The target is an anti-sigma factor antagonist from Actinomycetota.

Target sequence: MFEIRAEPAGDGVVVVRPAGEVDLTVSRAFEQALLDLAGAHAAPRIIVDLEQLYFLDSSGVHALIRGYHAANQAGGSLVVRNATGVVARVLQITGVAEALGLTAVAETEEHRKGA

Starting antibody Fv, numbered sequentially along each chain: VH: EVKLEESGGGLVQPGGSMKLSCAASGFIFGIAEIDWVRQSPEKGLEWVAEIIQVPPSSAIHYAESVKGRFTVSRDDSKSSVYLQMNSLRAEDTGIYYCSGSNISYWGQGTLVTVSA VL: QVVLTQSPGIMSASPGEKVTITCSASSSVKFMYWFQQKPGTSPKLWIYSNRNLASGVPARFRGSGSGTSYSLTISRMEAEDAATYYCQQYDSDSYTFGGGTKLEIK

Predicted starting complex, target first:
């Protein structure tokens, strides 16, 4: 079961919230949604909020990386945040967490930087 | 700053082999997307292959015209991507570019000439 | 795979003329890209996602179209616009380019 919502968050930012599971059966739809957002306007600033996603495999990671490159091609950016559980582990094990801006949950991030 | 630099081109006979290199810097190499694109007077720009890093492995795709003859690989310690070209034909002649981030950044190109 | 057909293959324009270069696709394309290439240099991204100008591209350039029909327009030709222009699309796992349009200044 897979759903995806996107909404403006001000200052040229779009927050994308996939929900459910991303695997090979839906990875193309997930990828296409990210590509559509990256192509919709100049310099898109995309935040992929993974809080509602409870499964992500290599096909889903592939989709995120495609979106990242599409956003950068358009002069914008794509980052992920709020990954938990197995989704966070997949992003960390695959080595893409830091590249996609996933440093830690917000509280841990601020504690680590001494905020 | 993103920088791409191709090397390894030259003259080769039909049926021969050649390996091209692409040194990349300014990329996050662990998720880099690198393409090989070639250019000839007859066909203009023609996409050849891509490698996108999807750790712990890579996704690799080839144009139909080069499948089975060309192989893309990478060496993380040198931040480099390679194009091994085998069974070369006259129609493979052209300037070979490496490019990155959905072909947004291009190197200067290296000339490959396949001629008897 | 999607085939991109550019027209015309070669054209000339005088300074100040309006220029239109077309790109037809064999099947529907959601996002078209345009590259400019001058002799002895590598291609440069010129227009992305149908109509957005890349950094440094003059405002006289315009991208338009949808589906299977796209165009690049120069409202008033300048000498520096003489170059070859390529359209390009990406589907799934491959890129395809148009055959190019060589634009010369008269």
């Amino acid at each position: 079961m897979f759903e995806i919502r996107a909404e403006p968050a001000g200052d040229g930012v779009v927050v994308v919230r996939p929900a459910g599971e991303v695997d090979l059966t839906v990875s193309r739809a997930f990828e296409q949604a990210l590509l559509d957002l990256a192509g919709a306007h100049a310099a898109p600033r995309i935040i992929v909020d993974l809080e509602q996603l409870y499964f992500l495999d290599s096909s889903g990671v592939h989709a995120l990386i495609r979106g990242y490159h599409a956003a950068n091609q358009a002069g914008g950016s794509l980052v992920v945040r709020n990954a938990t559980g197995v989704v966070a582990r997949v992003l960390q094990i695959t080595g893409v967490a830091e590249a996609l801006g996933l440093t830690a949950v917000a509280e841990t991030e601020e504690h680590r930087k001494g905020a | 700053e993103v920088k791409l630099e191709e090397s390894g081109g030259g003259l080769v006979q039909p049926g021969g082999s050649m390996k091209l290199s692409c040194a990349a810097s300014g990329f996050i190499f662990g998720i880099a997307e690198i393409d090989w694109v070639r250019q000839s007077p007859e066909k203009g720009l023609e996409w050849v292959a891509e490698i996108i890093q999807v750790p712990p492995s890579s996704a690799i795709h080839y144009a139909e015209s080069v499948k089975g003859r060309f192989t893309v690989s990478r060496d993380d310690s040198k931040s480099s991507v390679y194009l091994q070209m085998n069974s070369l034909r006259a129609e493979d002649t052209g300037i070979y570019y490496c490019s990155g981030s959905n072909i947004s950044y291009w190197g200067q190109g290296t000339l490959v000439t396949v001629s008897a | 795979q999607v085939v991109l057909t550019q027209s015309p293959g070669i054209m000339s324009a005088s300074p100040g003329e309006k220029v239109t270069i077309t790109c037809s696709a064999s099947s529907s394309v959601k996002f078209m890209y345009w590259f400019q290439q001058k002799p002895g240099t590598s291609p440069k991204l010129w227009i992305y996602s149908n109509r957005n100008l890349a950094s440094g591209v003059p405002a006289r350039f315009r991208g338009s179209g949808s589906g299977t029909s796209y165009s690049l327009t120069i409202s008033r030709m300048e000498a520096e616009d003489a170059a070859t222009y390529y359209c390009q699309q990406y589907d799934s796992d491959s890129y395809t380019f148009g055959g190019g349009t060589k634009l010369e200044i008269k």

All structures and binding outcomes described here come from computation, not experiment.

The first variant, VL K30Y, replaces a CDR-L1 lysine that lies against target Asp36 and forms a salt bridge with it. The result is a large predicted loss, with no reliable pose. Tyrosine lacks the positive charge that probably suits this acidic site. The starting design remains the template.

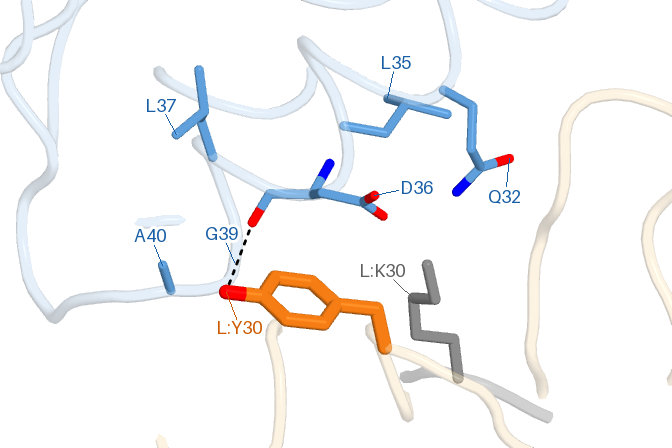
VL K30Y near target Gln32, Asp36 and Ala40, with the old side chain gray, the new one orange and target residues blue. Throughout, dashed lines are the polar contacts of just the one model drawn; some don't hold up in repeat predictions, and the text doesn't count them.

Neighboring VL Phe31 rests on target Asp36 and Gly39. The edit F31D is computed to be strongly unfavorable and is discarded. The complex cannot be modelled with confidence, plausibly because a ring covering the helix gives way to a negative charge near Asp36.

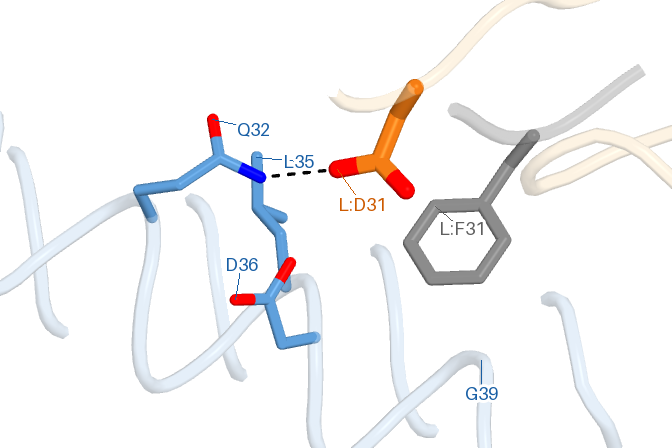
VL F31D with target Leu35, Asp36 and Gly39.

VH E33L changes a CDR-H1 glutamate that sits against target His69. A large predicted gain makes this variant the template. Leucine also contacts His69, and may fit it without the cost of burying a charge. Elsewhere, VL Tyr90 gains a hydrogen bond to target Glu31, while VH Val54 and VL Lys30 lose packing against target Ile65 and Asp36, respectively.

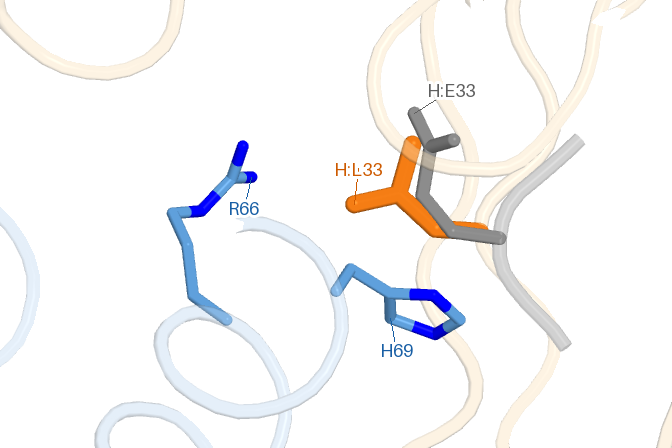
VH E33L with target Arg66 and His69.

VH I31V shortens a side chain lying on target Ile65, Tyr68, Val96 and Ala99, at a position whose backbone hydrogen-bonds to His69. The edit is computed to be neutral, and Ile31 stays. Valine keeps these contacts, suggesting that either branched side chain can cover this hydrophobic patch.

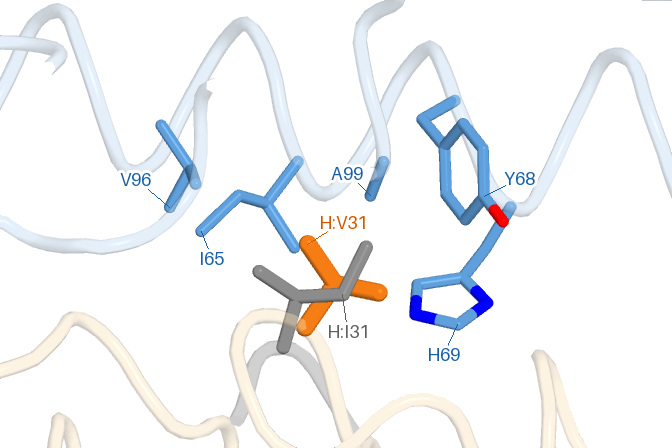
VH I31V with target Ile65, Tyr68, His69, Val96 and Ala99.

In CDR-L3, VL Tyr90 hydrogen-bonds to target Glu31 and Arg66 and leans on Leu35 and Arg66. Y90I brings a large predicted loss and is dropped. No dependable pose emerges, probably because isoleucine has neither the reach nor the hydroxyl to engage these charged residues.

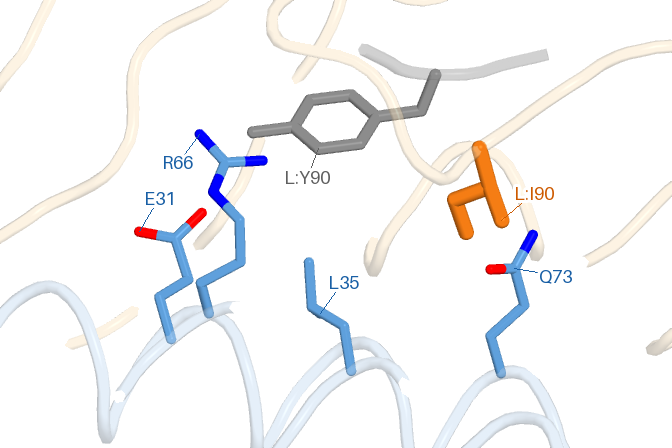
VL Y90I with target Glu31, Leu35 and Arg66.

VH N102Y alters a CDR-H3 asparagine that touches target His69 and hydrogen-bonds through its backbone to Gln73. The edit is computed to be favorable and joins the template. Tyrosine keeps the backbone bond, spreads across target Leu35, Arg66, His69 and Ala70, and hydrogen-bonds to Arg66. This broader coverage likely outweighs the loss of hydrogen bonds from VH Ser104 to target Gln73 and from VL Tyr90 to target Glu31. VH Val54 and VL Lys30 also recover their earlier packing.

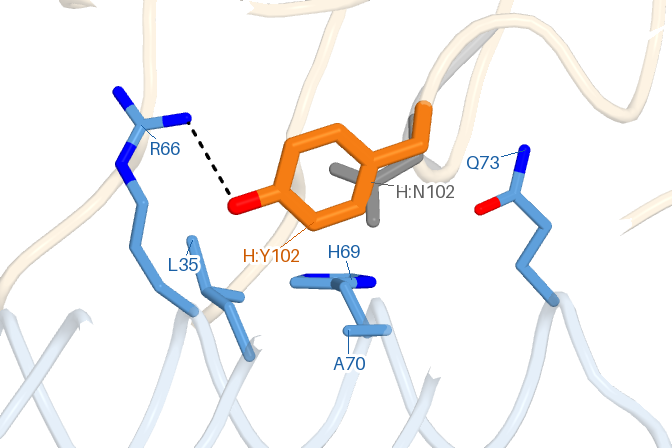
VH N102Y with target Leu35, Arg66, His69, Ala70 and Gln73.

VH Y102A removes the ring that spans this surface. A predicted loss follows, so tyrosine is retained. Alanine preserves only the backbone bond to target Gln73. Although VL Tyr90 picks up packing on target Leu35 and Arg66, this apparently cannot replace the missing side chain.

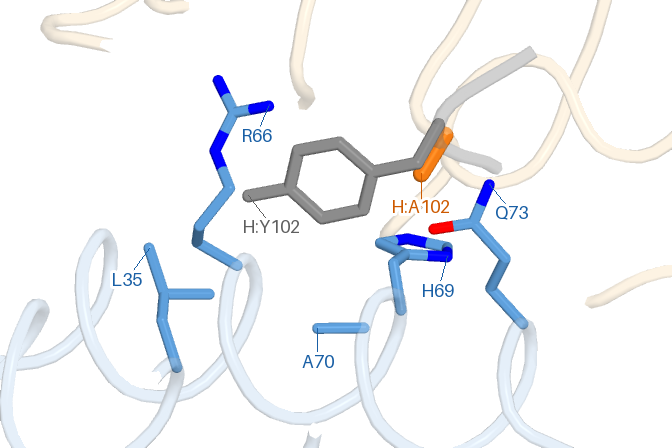
VH Y102A with target Leu35, Arg66, His69 and Ala70.

Adjacent VH Ser101 hydrogen-bonds to target His69. S101T yields a predicted gain and is carried forward. Threonine trades that bond for packing against target His69, Asn72 and Gln73, while VH Tyr102 loses touch with target Leu35. The added methyl group probably improves the fit against the helix.

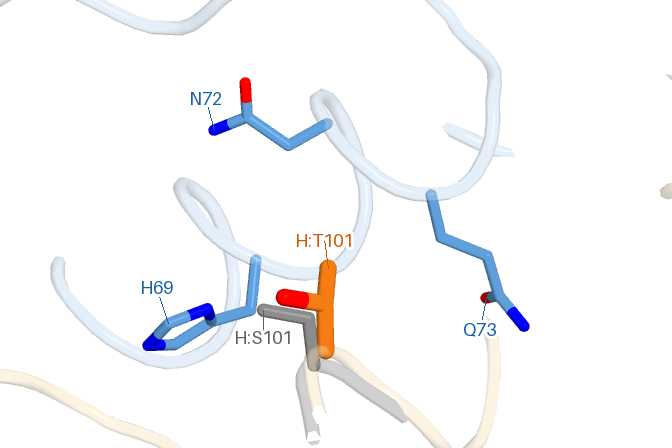
VH S101T with target His69, Asn72 and Gln73.

VH I52L edits a CDR-H2 residue nestled against target His62, Ile65 and Arg66. This is computed to be strongly unfavorable, and the template is unchanged. Leucine keeps His62 and Ile65 but loses Arg66, and the pose shifts. Because the side chains are isomers, the position of the branch seems to matter here.

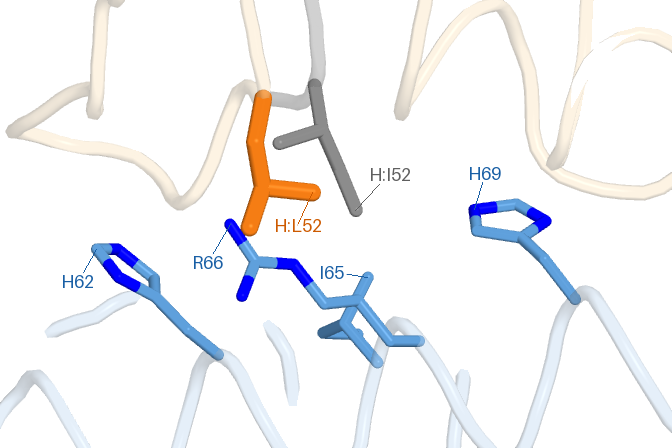
VH I52L with target His62, Ile65 and Arg66.

VH G30K adds a side chain at a CDR-H1 position with no consistent target contact. The variant shows a predicted gain and becomes the template. Lysine hydrogen-bonds to the backbone of Gly95 in a target loop, suggesting that a long, flexible donor can usefully extend the interface.

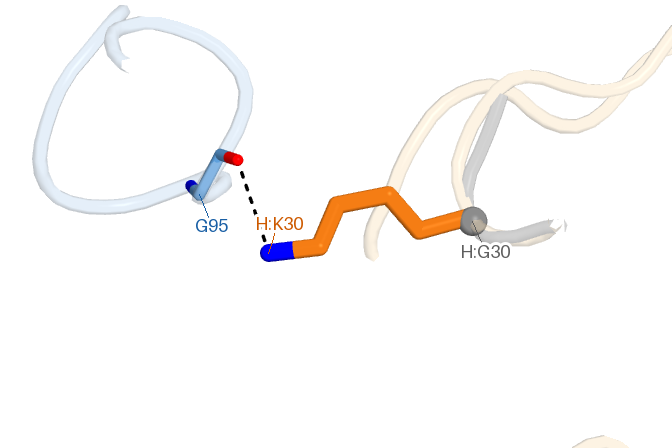
VH G30K with target Gly95.

Framework residue VL Tyr48 lies on target Ala74 and hydrogen-bonds to its backbone. Y48S produces no appreciable predicted change and is not adopted. Serine makes no lasting target contact, so the tyrosine's interactions appear to contribute little.

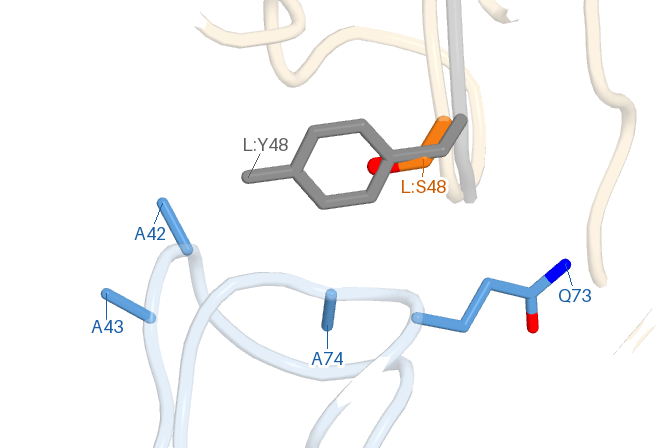
VL Y48S with target Ala42, Gln73 and Ala74.

VH Q53I changes a CDR-H2 residue that only grazes target Ile65. The computed outcome is essentially level, and glutamine stays. Isoleucine makes equally marginal contact, probably sitting too far away for its hydrophobicity to help.

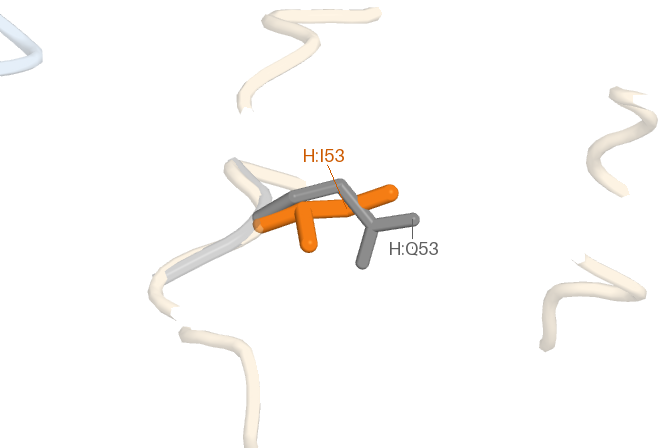
VH Q53I, with no target residue near enough to be drawn.

VH Leu33 now both packs against target His69 and hydrogen-bonds to it through the backbone. L33Y is computed to be highly unfavorable and is set aside. No trustworthy pose is obtained, and the larger, rigid ring may crowd the space beside His69.

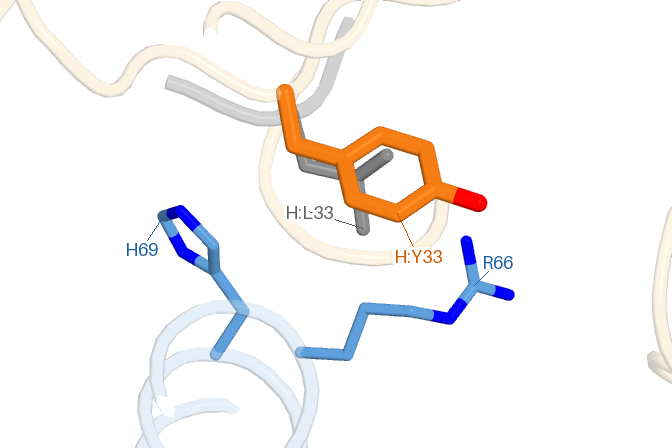
VH L33Y with target Arg66 and His69.

VH L33V puts a smaller side chain at the same contact with target His69. The predicted loss is large, so leucine remains. The pose is again uncertain. Valine may fall short of His69 or branch too near the backbone; together with glutamate and tyrosine, it suggests that this site needs leucine's shape as well as its nonpolar character.

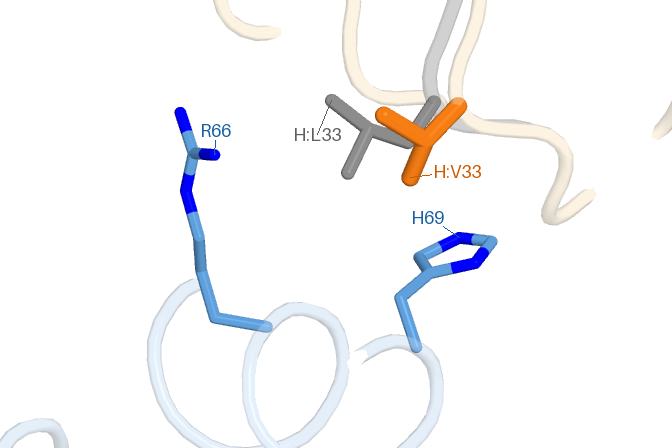
VH L33V laid onto the template's pose, with target Arg66 and His69.

In the current template, VH Tyr102 covers target Arg66, His69, Ala70 and Gln73 and keeps its backbone bond to Gln73. Y102L gives a predicted loss and is not kept. Leucine reaches the same residues, but VH Leu33 loses its bond to target His69, and VH Ile52 loses packing on target His62 and Arg66. Despite new contacts elsewhere, the aliphatic side chain may support the surrounding interface less well.

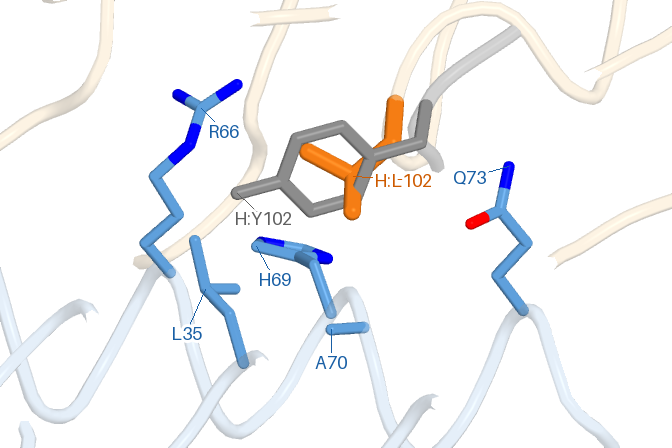
VH Y102L with target Arg66, His69, Ala70 and Gln73.

VH Y102H places a smaller, more polar ring on that same stretch of target helix. It is computed to be unfavorable, leaving tyrosine in place. Histidine retains the same partners, and VL Tyr90 even regains its bond to target Glu31, so the contacts do not explain the result. Tyrosine's larger surface may be what sets it above every other residue tried here.

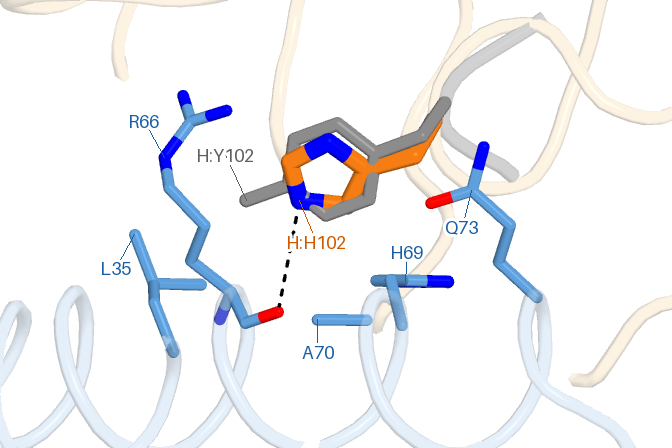
VH Y102H with target Arg66, His69, Ala70 and Gln73.

The best design combines VH G30K, E33L, S101T and N102Y with an unchanged VL. It has a confidently modelled interface and shows a large predicted gain over the start.

Final sequence: VH: EVKLEESGGGLVQPGGSMKLSCAASGFIFKIALIDWVRQSPEKGLEWVAEIIQVPPSSAIHYAESVKGRFTVSRDDSKSSVYLQMNSLRAEDTGIYYCSGTYISYWGQGTLVTVSA VL: QVVLTQSPGIMSASPGEKVTITCSASSSVKFMYWFQQKPGTSPKLWIYSNRNLASGVPARFRGSGSGTSYSLTISRMEAEDAATYYCQQYDSDSYTFGGGTKLEIK

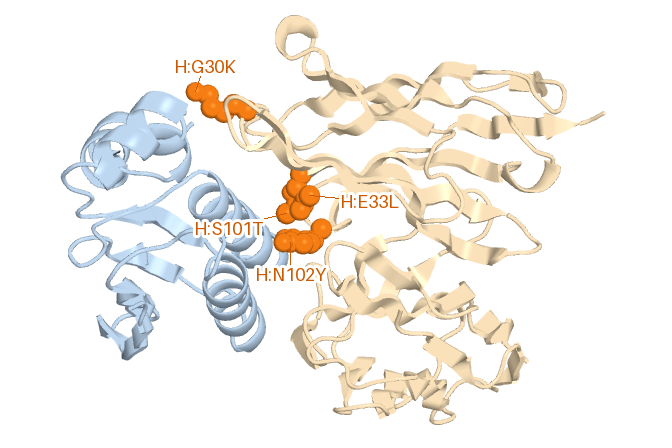
The final complex, with the target pale blue, the binder pale orange and side chains that differ from the start as orange spheres.

The predictions favor close, largely nonpolar packing along the target helix from His62 to Gln73, centered on His69. In VH, this means leucine at 33, threonine at 101, tyrosine at 102 and isoleucine at 52. Either isoleucine or valine suits VH 31, over the target's Ile65 and Tyr68 patch, and lysine at VH 30 adds a bond to the target's Gly95 backbone.

In VL, they favor keeping Lys30 and Phe31 at target Asp36, and Tyr90 at target Arg66. Salt bridges from VH Glu50 to target Arg66 and from VL Asp93 to target Arg28 and Arg66 are present at both start and finish, but are untested. VH 53 and VL 48 tolerate the edits tried, without predicted benefit.

The predictions argue against acidic residues at VH 33 and VL 31, against removing the charge at VL 30, and against shrinking the tyrosines at VH 102 and VL 90. Even conservative hydrophobic swaps are disfavored at VH 33 and VH 52, where shape appears decisive.